We start with a nanobody that has no settled place on its target, a DUF6985 domain-containing protein: the modelling cannot say with confidence how the two fit together. Every structure and every effect on binding described here is computed, not measured.

Here is the target: MEKKCQDAVFGTMTYKHGWRKKETLTLFEKEWPVTISAAAYREEPITQEEKSSYQNFVEHTTKLMKIAEQQLKEYVCENLVELKEYDPNIDAESLENYVTPKTLLFQQDGTTLLLLECTWDDENGIAVKLLPEIAIGAQDLFL

And here is the starting nanobody: EVQLVESGGGLVQAGGSLRLSCVASGITADLYLMAWYRQPPGNERDWVATILNDDTYYADSVKGRFTVSRDNAKNTLYLQMNSLEPEDTATYYCWDQLDQIWGQGTLVTVSS

Folding the sequences together gives this model.
């Protein structure tokens, strides 16, 4: 059974493995439907750290998404030989064809993660940590 | 164009203290989301601390010993390092996360 809450910062959220809602994000000059998720254990309230992280993300969305683009491009360029073994057609200059943002995850410690599907790793995908520090790698490194 | 210049590094005995400074210059350096990183000799650059607006975050290895702070009037970011250990030996870098700008670094050497 899905439950709803009204949070002062996130607005209306529905509980399904954390608190969630739908939004649209721009990445690589394309708009993508994504899930906004605030991690929560057993329907516990969204933490102050999560609220602060979301507010900071919303205030700086354009710059943070440009950073995510840069991180994805650098990752692909630095690992191109390995990635081409999984997708020979990968091209760092048209990454919108090889990654699909799915979730913007706000964790209880104030971490903000962009979770994406990617053509070179169907099982793990890729994630970009945007707050509090920048990091990139397979999603399971951060979850 | 924003530039970041670190200072305050040097040689210090284990157990000692140092305060690093990072002065930002350029158009509108507001120091909203700033970080310290360090690169130990022969190693990769590691995250040390972040200040995001008024909130601070620290790597586990420095919690309780290091404090990041900011003086907006001077456009300066600080890193107060106490109870220094030889493992803290590194070049310390200031990082403007939103504008993606690194400083030149300042060397800290902690002797036994």
């Amino acid at each position: 059974m899905e439950k709803k809450c009204q949070d002062a910062v996130f607005g209306t959220m529905t509980y399904k493995h954390g608190w969630r809602k739908k939004e649209t994000l721009t990445l690589f000059e394309k708009e993508w439907p994504v899930t906004i998720s605030a991690a929560a254990y057993r329907e516990e309230p969204i933490t102050q750290e999560e609220k602060s992280s979301y507010q900071n993300f919303v205030e700086h969305t354009t710059k943070l998404m440009k950073i995510a683009e840069q991180q994805l491009k650098e990752y692909v360029c630095e690992n191109l030989v390995e990635l081409k073994e999984y997708d020979p057609n990968i091209d760092a200059e048209s990454l919108e064809n090889y990654v699909t943002p799915k979730t913007l995850l706000f964790q209880q410690d104030g971490t903000t993660l962009l979770l994406l599907e990617c053509t070179w790793d169907d099982e793990n995908g890729i994630a970009v940590k945007l707050l509090p520090e920048i990091a990139i790698g397979a999603q399971d490194l951060f979850l | 164009e924003v530039q970041l210049v670190e200072s305050g590094g040097g040689l210090v005995q284990a157990g000692g203290s140092l305060r690093l400074s990072c002065v930002a210059s350029g158009i509108t350096a507001d120091l909203y989301l700033m970080a310290w990183y360090r690169q130990p000799p022969g190693n990769e650059r590691d995250w040390v601390a972040t200040i995001l607006n008024d909130d601070t975050y620290y790597a586990d290895s420095v919690k309780g010993r290091f404090t990041v702070s900011r003086d907006n009037a001077k456009n300066t970011l600080y890193l107060q390092m106490n109870s220094l250990e030889p493992e803290d030996t590194a070049t310390y870098y200031c990082w403007d996360q939103l504008d993606q700008i690194w400083g030149q670094g300042t060397l800290v050497t902690v002797s036994s």

Numbering runs sequentially along each chain, without an antibody scheme. We compare each mutant with the best design so far, which we call the template.

## Leu52Phe/Tyr57Arg

Our first mutant pairs two CDR2 substitutions, Leu52Phe/Tyr57Arg, and ranks lower than the start. One position gains an aromatic ring while the other trades its ring for a positive charge. Neither design is placed reliably, so contacts cannot tell us why.

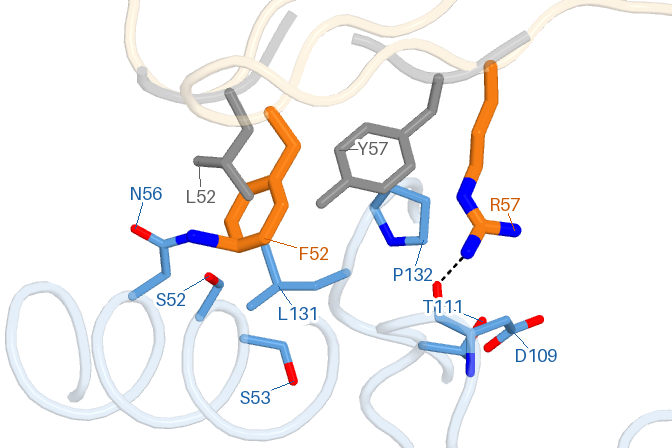
Leu52Phe/Tyr57Arg, with old side chains gray, new ones orange and target residues blue, including Asn56, Asp109, Leu131 and Pro132. These views use one predicted model apiece and draw its polar contacts as dashes; the description keeps to bonds found in a majority of the models.

## Asp99Tyr

Asp99Tyr, in CDR3, also ranks worse. A small acid becomes a large aromatic, but again we have no trustworthy interface to interpret.

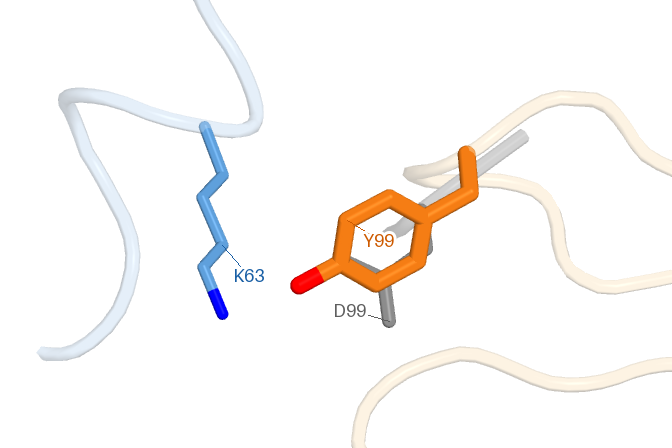
Asp99Tyr beside target Lys63.

## Leu52Phe

Leu52Phe on its own ranks far higher and becomes the template. The nanobody now has a definite seat, with its new ring against the target's helical Ser52, Ser53 and Asn56 and strand residue Leu131. Phenylalanine is broader and flatter than leucine, and probably fills the space between helix and strand better. Looking back, that points to Tyr57Arg as the liability in our first mutant.

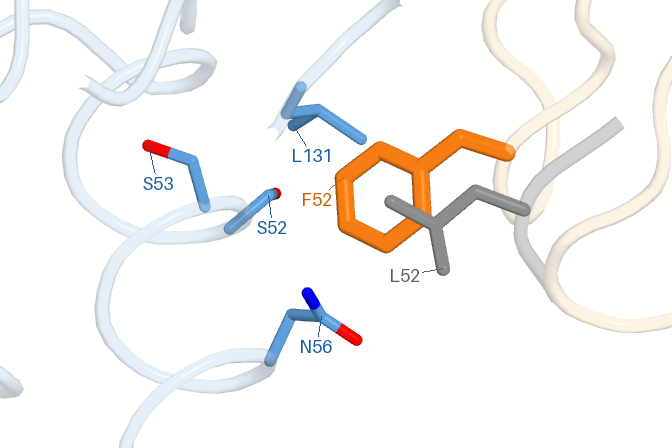
Leu52Phe among target Ser52, Ser53, Asn56 and Leu131.

## Gln97Lys

With Gln97Lys, in CDR3, the design ranks far lower. The glutamine hydrogen-bonds to the target backbone at Leu130 and Pro132 and rests against target Ile134; with lysine, the placement becomes uncertain. An amide can both donate and accept hydrogen bonds, and a longer, charged side chain that only donates may be a poor match.

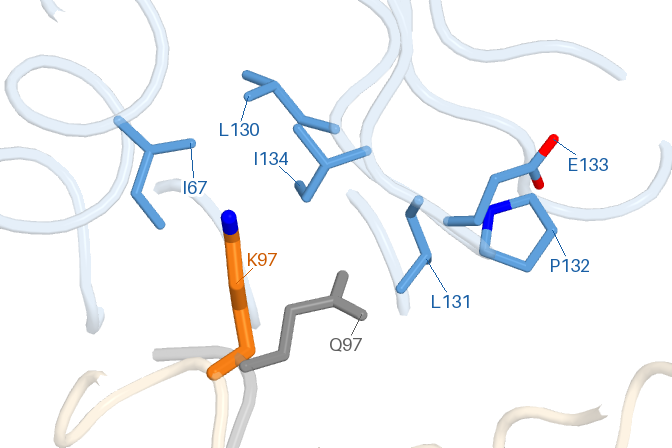
Gln97Lys overlaid on the template's pose, near target Leu130, Pro132 and Ile134.

## Gln97Tyr

At the same position, Gln97Tyr ranks much worse too. No dependable arrangement replaces the one with glutamine's backbone bonds. Tyrosine can donate and accept, so the two results together suggest that glutamine's size and reach matter.

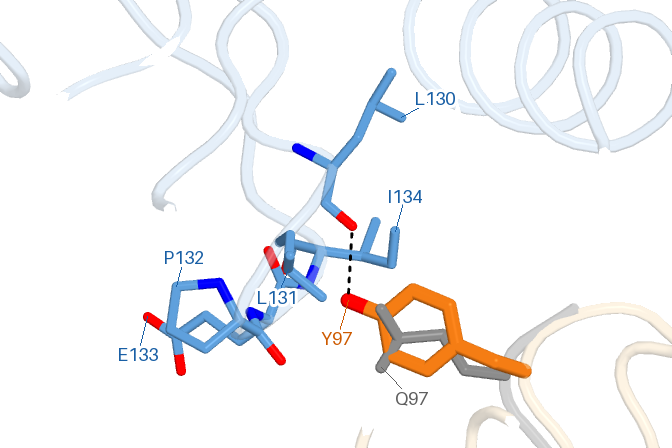
Gln97Tyr alongside target residues Leu130 through Ile134.

## Leu33Asp/Leu98Phe

The double mutant Leu33Asp/Leu98Phe ranks far below the template. Beforehand, Leu33 in CDR1 touches target Leu131, and Leu98 in CDR3 lies against target His60 and Leu64; afterwards, the complex is ill defined. Putting a charge beside a hydrophobic leucine could be costly, but this mutant alone cannot separate the two substitutions.

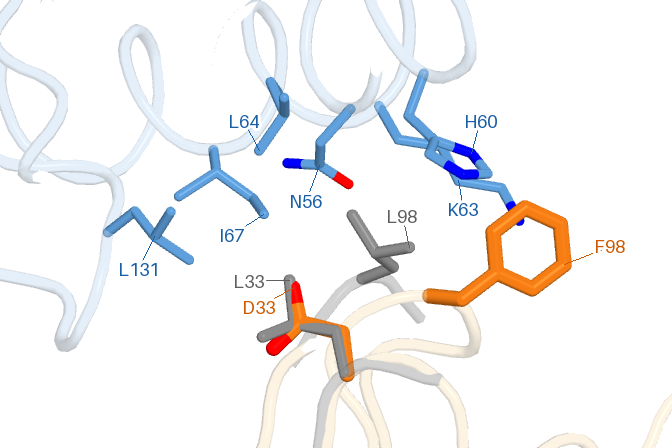
Leu33Asp/Leu98Phe overlaid on the template's pose, with target His60, Leu64 and Leu131.

## Thr50Val

Thr50Val, in CDR2, ranks far worse. The threonine sits against target Pro132 and hydrogen-bonds to its backbone, whereas the mutant finds no convincing fit. Valine is almost the same size, with a methyl in place of the hydroxyl, so the missing hydrogen bond is the likely cause.

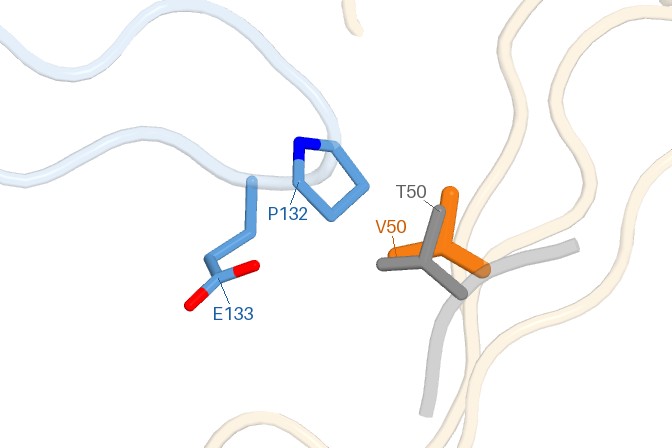
Thr50Val next to target Pro132 and Glu133.

## Leu98Phe

Taken alone, Leu98Phe ranks better, and we carry it forward. The ring keeps leucine's contacts with target His60 and Leu64 and extends to Lys63 and Ile67, plausibly covering more of that helical surface.

CDR2 adjusts as well. Binder Phe52 leaves target Ser52 and Ser53 for His60 and Leu64, binder Asn53 gains a hydrogen bond to target Asn56, and binder Tyr57 loses one to the backbone of target Asp109. We can also now infer that Leu33Asp spoiled the earlier pair.

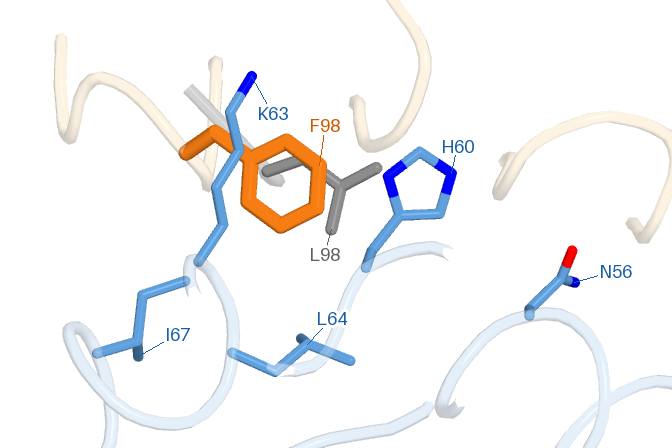
Leu98Phe with target His60, Lys63, Leu64 and Ile67.

## Phe52Arg/Asp55Gly

Back in CDR2, Phe52Arg/Asp55Gly ranks much lower. In the template, Phe52 nestles among target Asn56, His60, Leu64 and Leu131, and both its backbone and binder Asp55 hydrogen-bond to that asparagine. The mutant has no clear position on the target, and losing either the ring or the acid could be responsible.

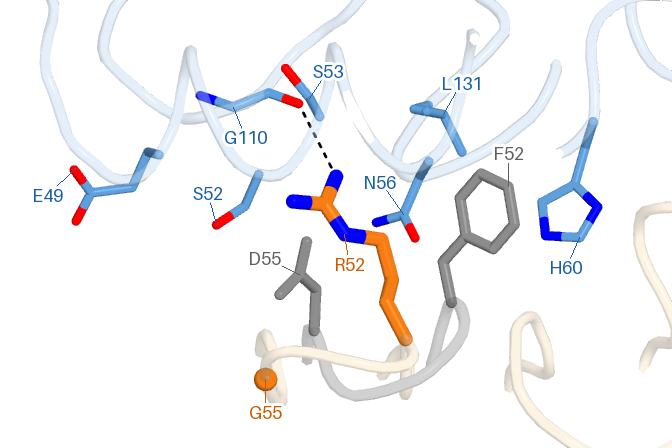
Phe52Arg/Asp55Gly near target Ser53, Asn56, His60 and Leu131.

## Tyr57Asn

Tyr57Asn drops the design far down the ranking. This CDR2 tyrosine leans on target Gly110 and Pro132, and without it the model cannot dock the nanobody securely. Aromatic rings stack well on proline, and asparagine probably offers too little surface.

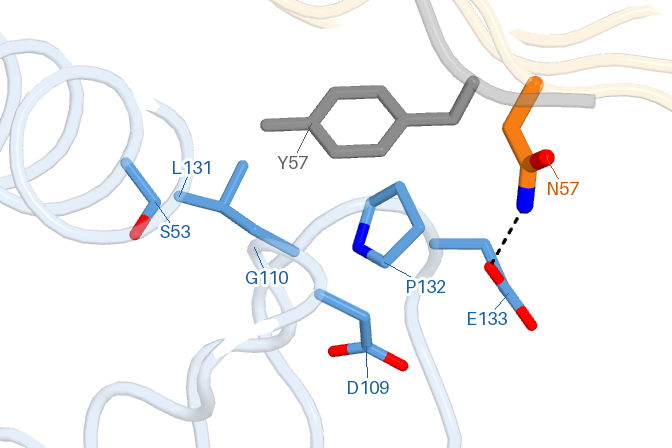
Tyr57Asn with target Gly110, Leu131 and Pro132.

## Tyr57Ser/Phe98Trp

The pair Tyr57Ser/Phe98Trp likewise ranks far worse. Serine removes the ring lying on target Gly110 and Pro132, while tryptophan enlarges the one against target His60, Lys63, Leu64 and Ile67. No reliable complex emerges. Losing the tyrosine might be enough, so tryptophan's own effect remains unknown.

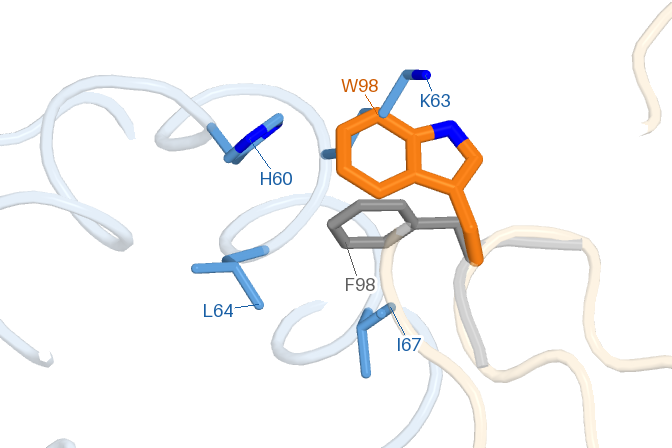
Phe98Trp overlaid on the template's pose, with target His60, Lys63, Leu64 and Ile67.

## Thr28Gly/Asp55Gln

Thr28Gly/Asp55Gln ranks far higher, and both substitutions join the template. Position 28, in CDR1, makes no lasting target contact before or after. At 55, glutamine keeps the hydrogen bond to target Asn56, adds bonds to the target backbone at Glu49 and Ser53, and lies against target Ser52 and Ser53. Binder Tyr57 also gains a bond to the backbone of target Gly110 and a contact with Leu131.

A longer, neutral amide can donate to backbone carbonyls as aspartate cannot, and may be more comfortable near the target's acidic Glu49. That is a plausible explanation, but neither substitution is tested alone.

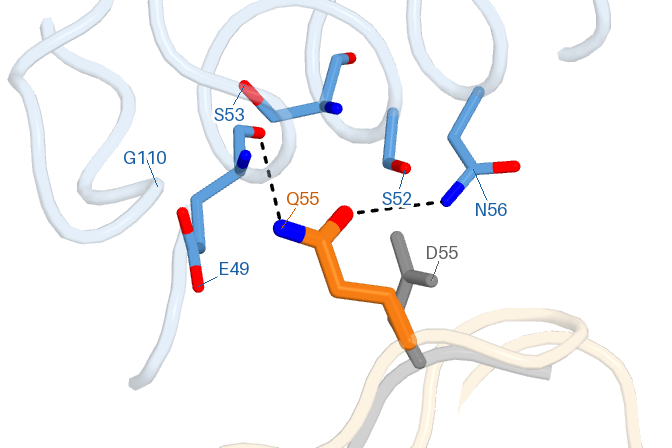
Asp55Gln among target Glu49, Ser52, Ser53 and Asn56.

## Tyr57Val

Against this template, Tyr57Val ranks far lower. The tyrosine now touches target Gly110, Leu131 and Pro132, besides making its hydrogen bond; with valine, the binding mode is unresolved. Charged, polar and hydrophobic replacements have all appeared in lower-ranked mutants, suggesting that this site needs tyrosine's ring, perhaps with its hydroxyl.

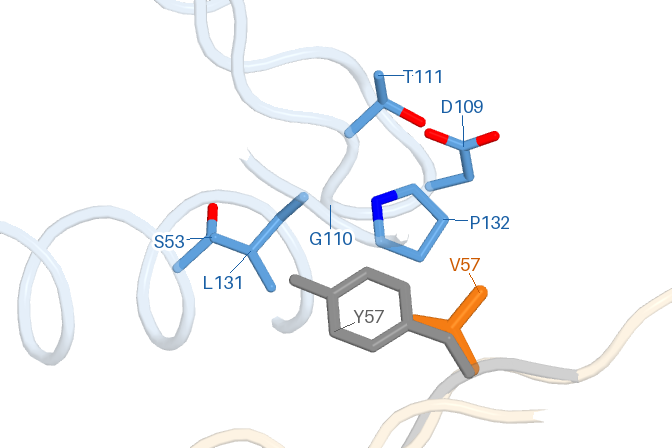
Tyr57Val overlaid on the template's pose, near target Gly110, Leu131 and Pro132.

## Phe52Arg

By itself, Phe52Arg ranks much worse. The ring's seat among target Asn56, His60, Leu64 and Leu131 gives way to an uncertain placement, presumably because a charge is hard to bury beside two leucines. This substitution could account for the earlier Phe52Arg/Asp55Gly result, though it does not clear the glycine.

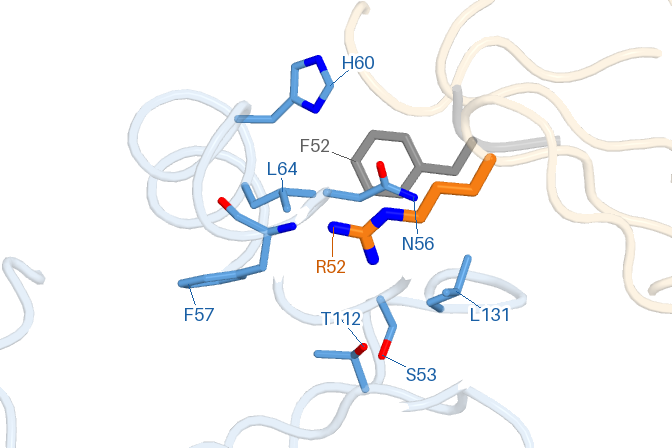
Phe52Arg with target Asn56, His60, Leu64 and Leu131.

## Tyr32Asn

Tyr32Asn, in CDR1, ranks about level, so the template stays. Both side chains touch target His60, suggesting that the ring is dispensable here. Elsewhere, binder Gln55 and Tyr57 gain hydrogen bonds to target Ser53, while Gln55 loses its packing against that serine.

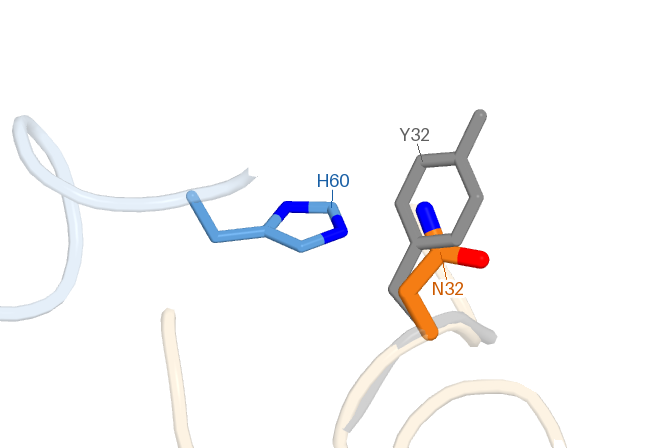
Tyr32Asn beside target His60.

## What this target wants

The best design overall is Thr28Gly/Leu52Phe/Asp55Gln/Leu98Phe, which ranks far above the start and has a confidently predicted interface.

Here is its sequence: EVQLVESGGGLVQAGGSLRLSCVASGIGADLYLMAWYRQPPGNERDWVATIFNDQTYYADSVKGRFTVSRDNAKNTLYLQMNSLEPEDTATYYCWDQFDQIWGQGTLVTVSS

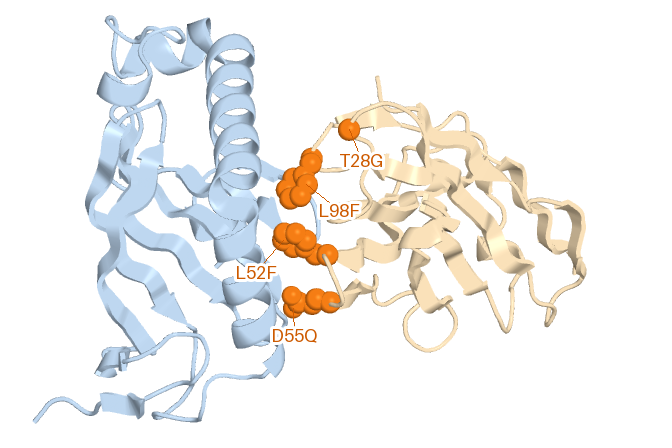
The whole final complex, with the target pale blue, the binder pale orange and side chains that differ from the start as orange spheres.

The predictions favor three aromatic rings on the binder: Phe52 between the target's helical surface and Leu131, Phe98 along target His60 to Ile67, and Tyr57 over target Gly110 and Pro132. Around them, they favor neutral polar side chains that hydrogen-bond to the target backbone: Thr50, Gln97 and probably Gln55, which arrives together with Gly28. Binder Asp30 adds a salt bridge to target Lys63, and binder Trp47, Asn53 and Gln100 also make contact, though none of these is varied.

They argue against charge at binder positions 33, 52, 57 and 97, against shrinking Tyr57 or making Gln97 aromatic, and against removing Thr50's hydroxyl, even when the replacement keeps the same shape.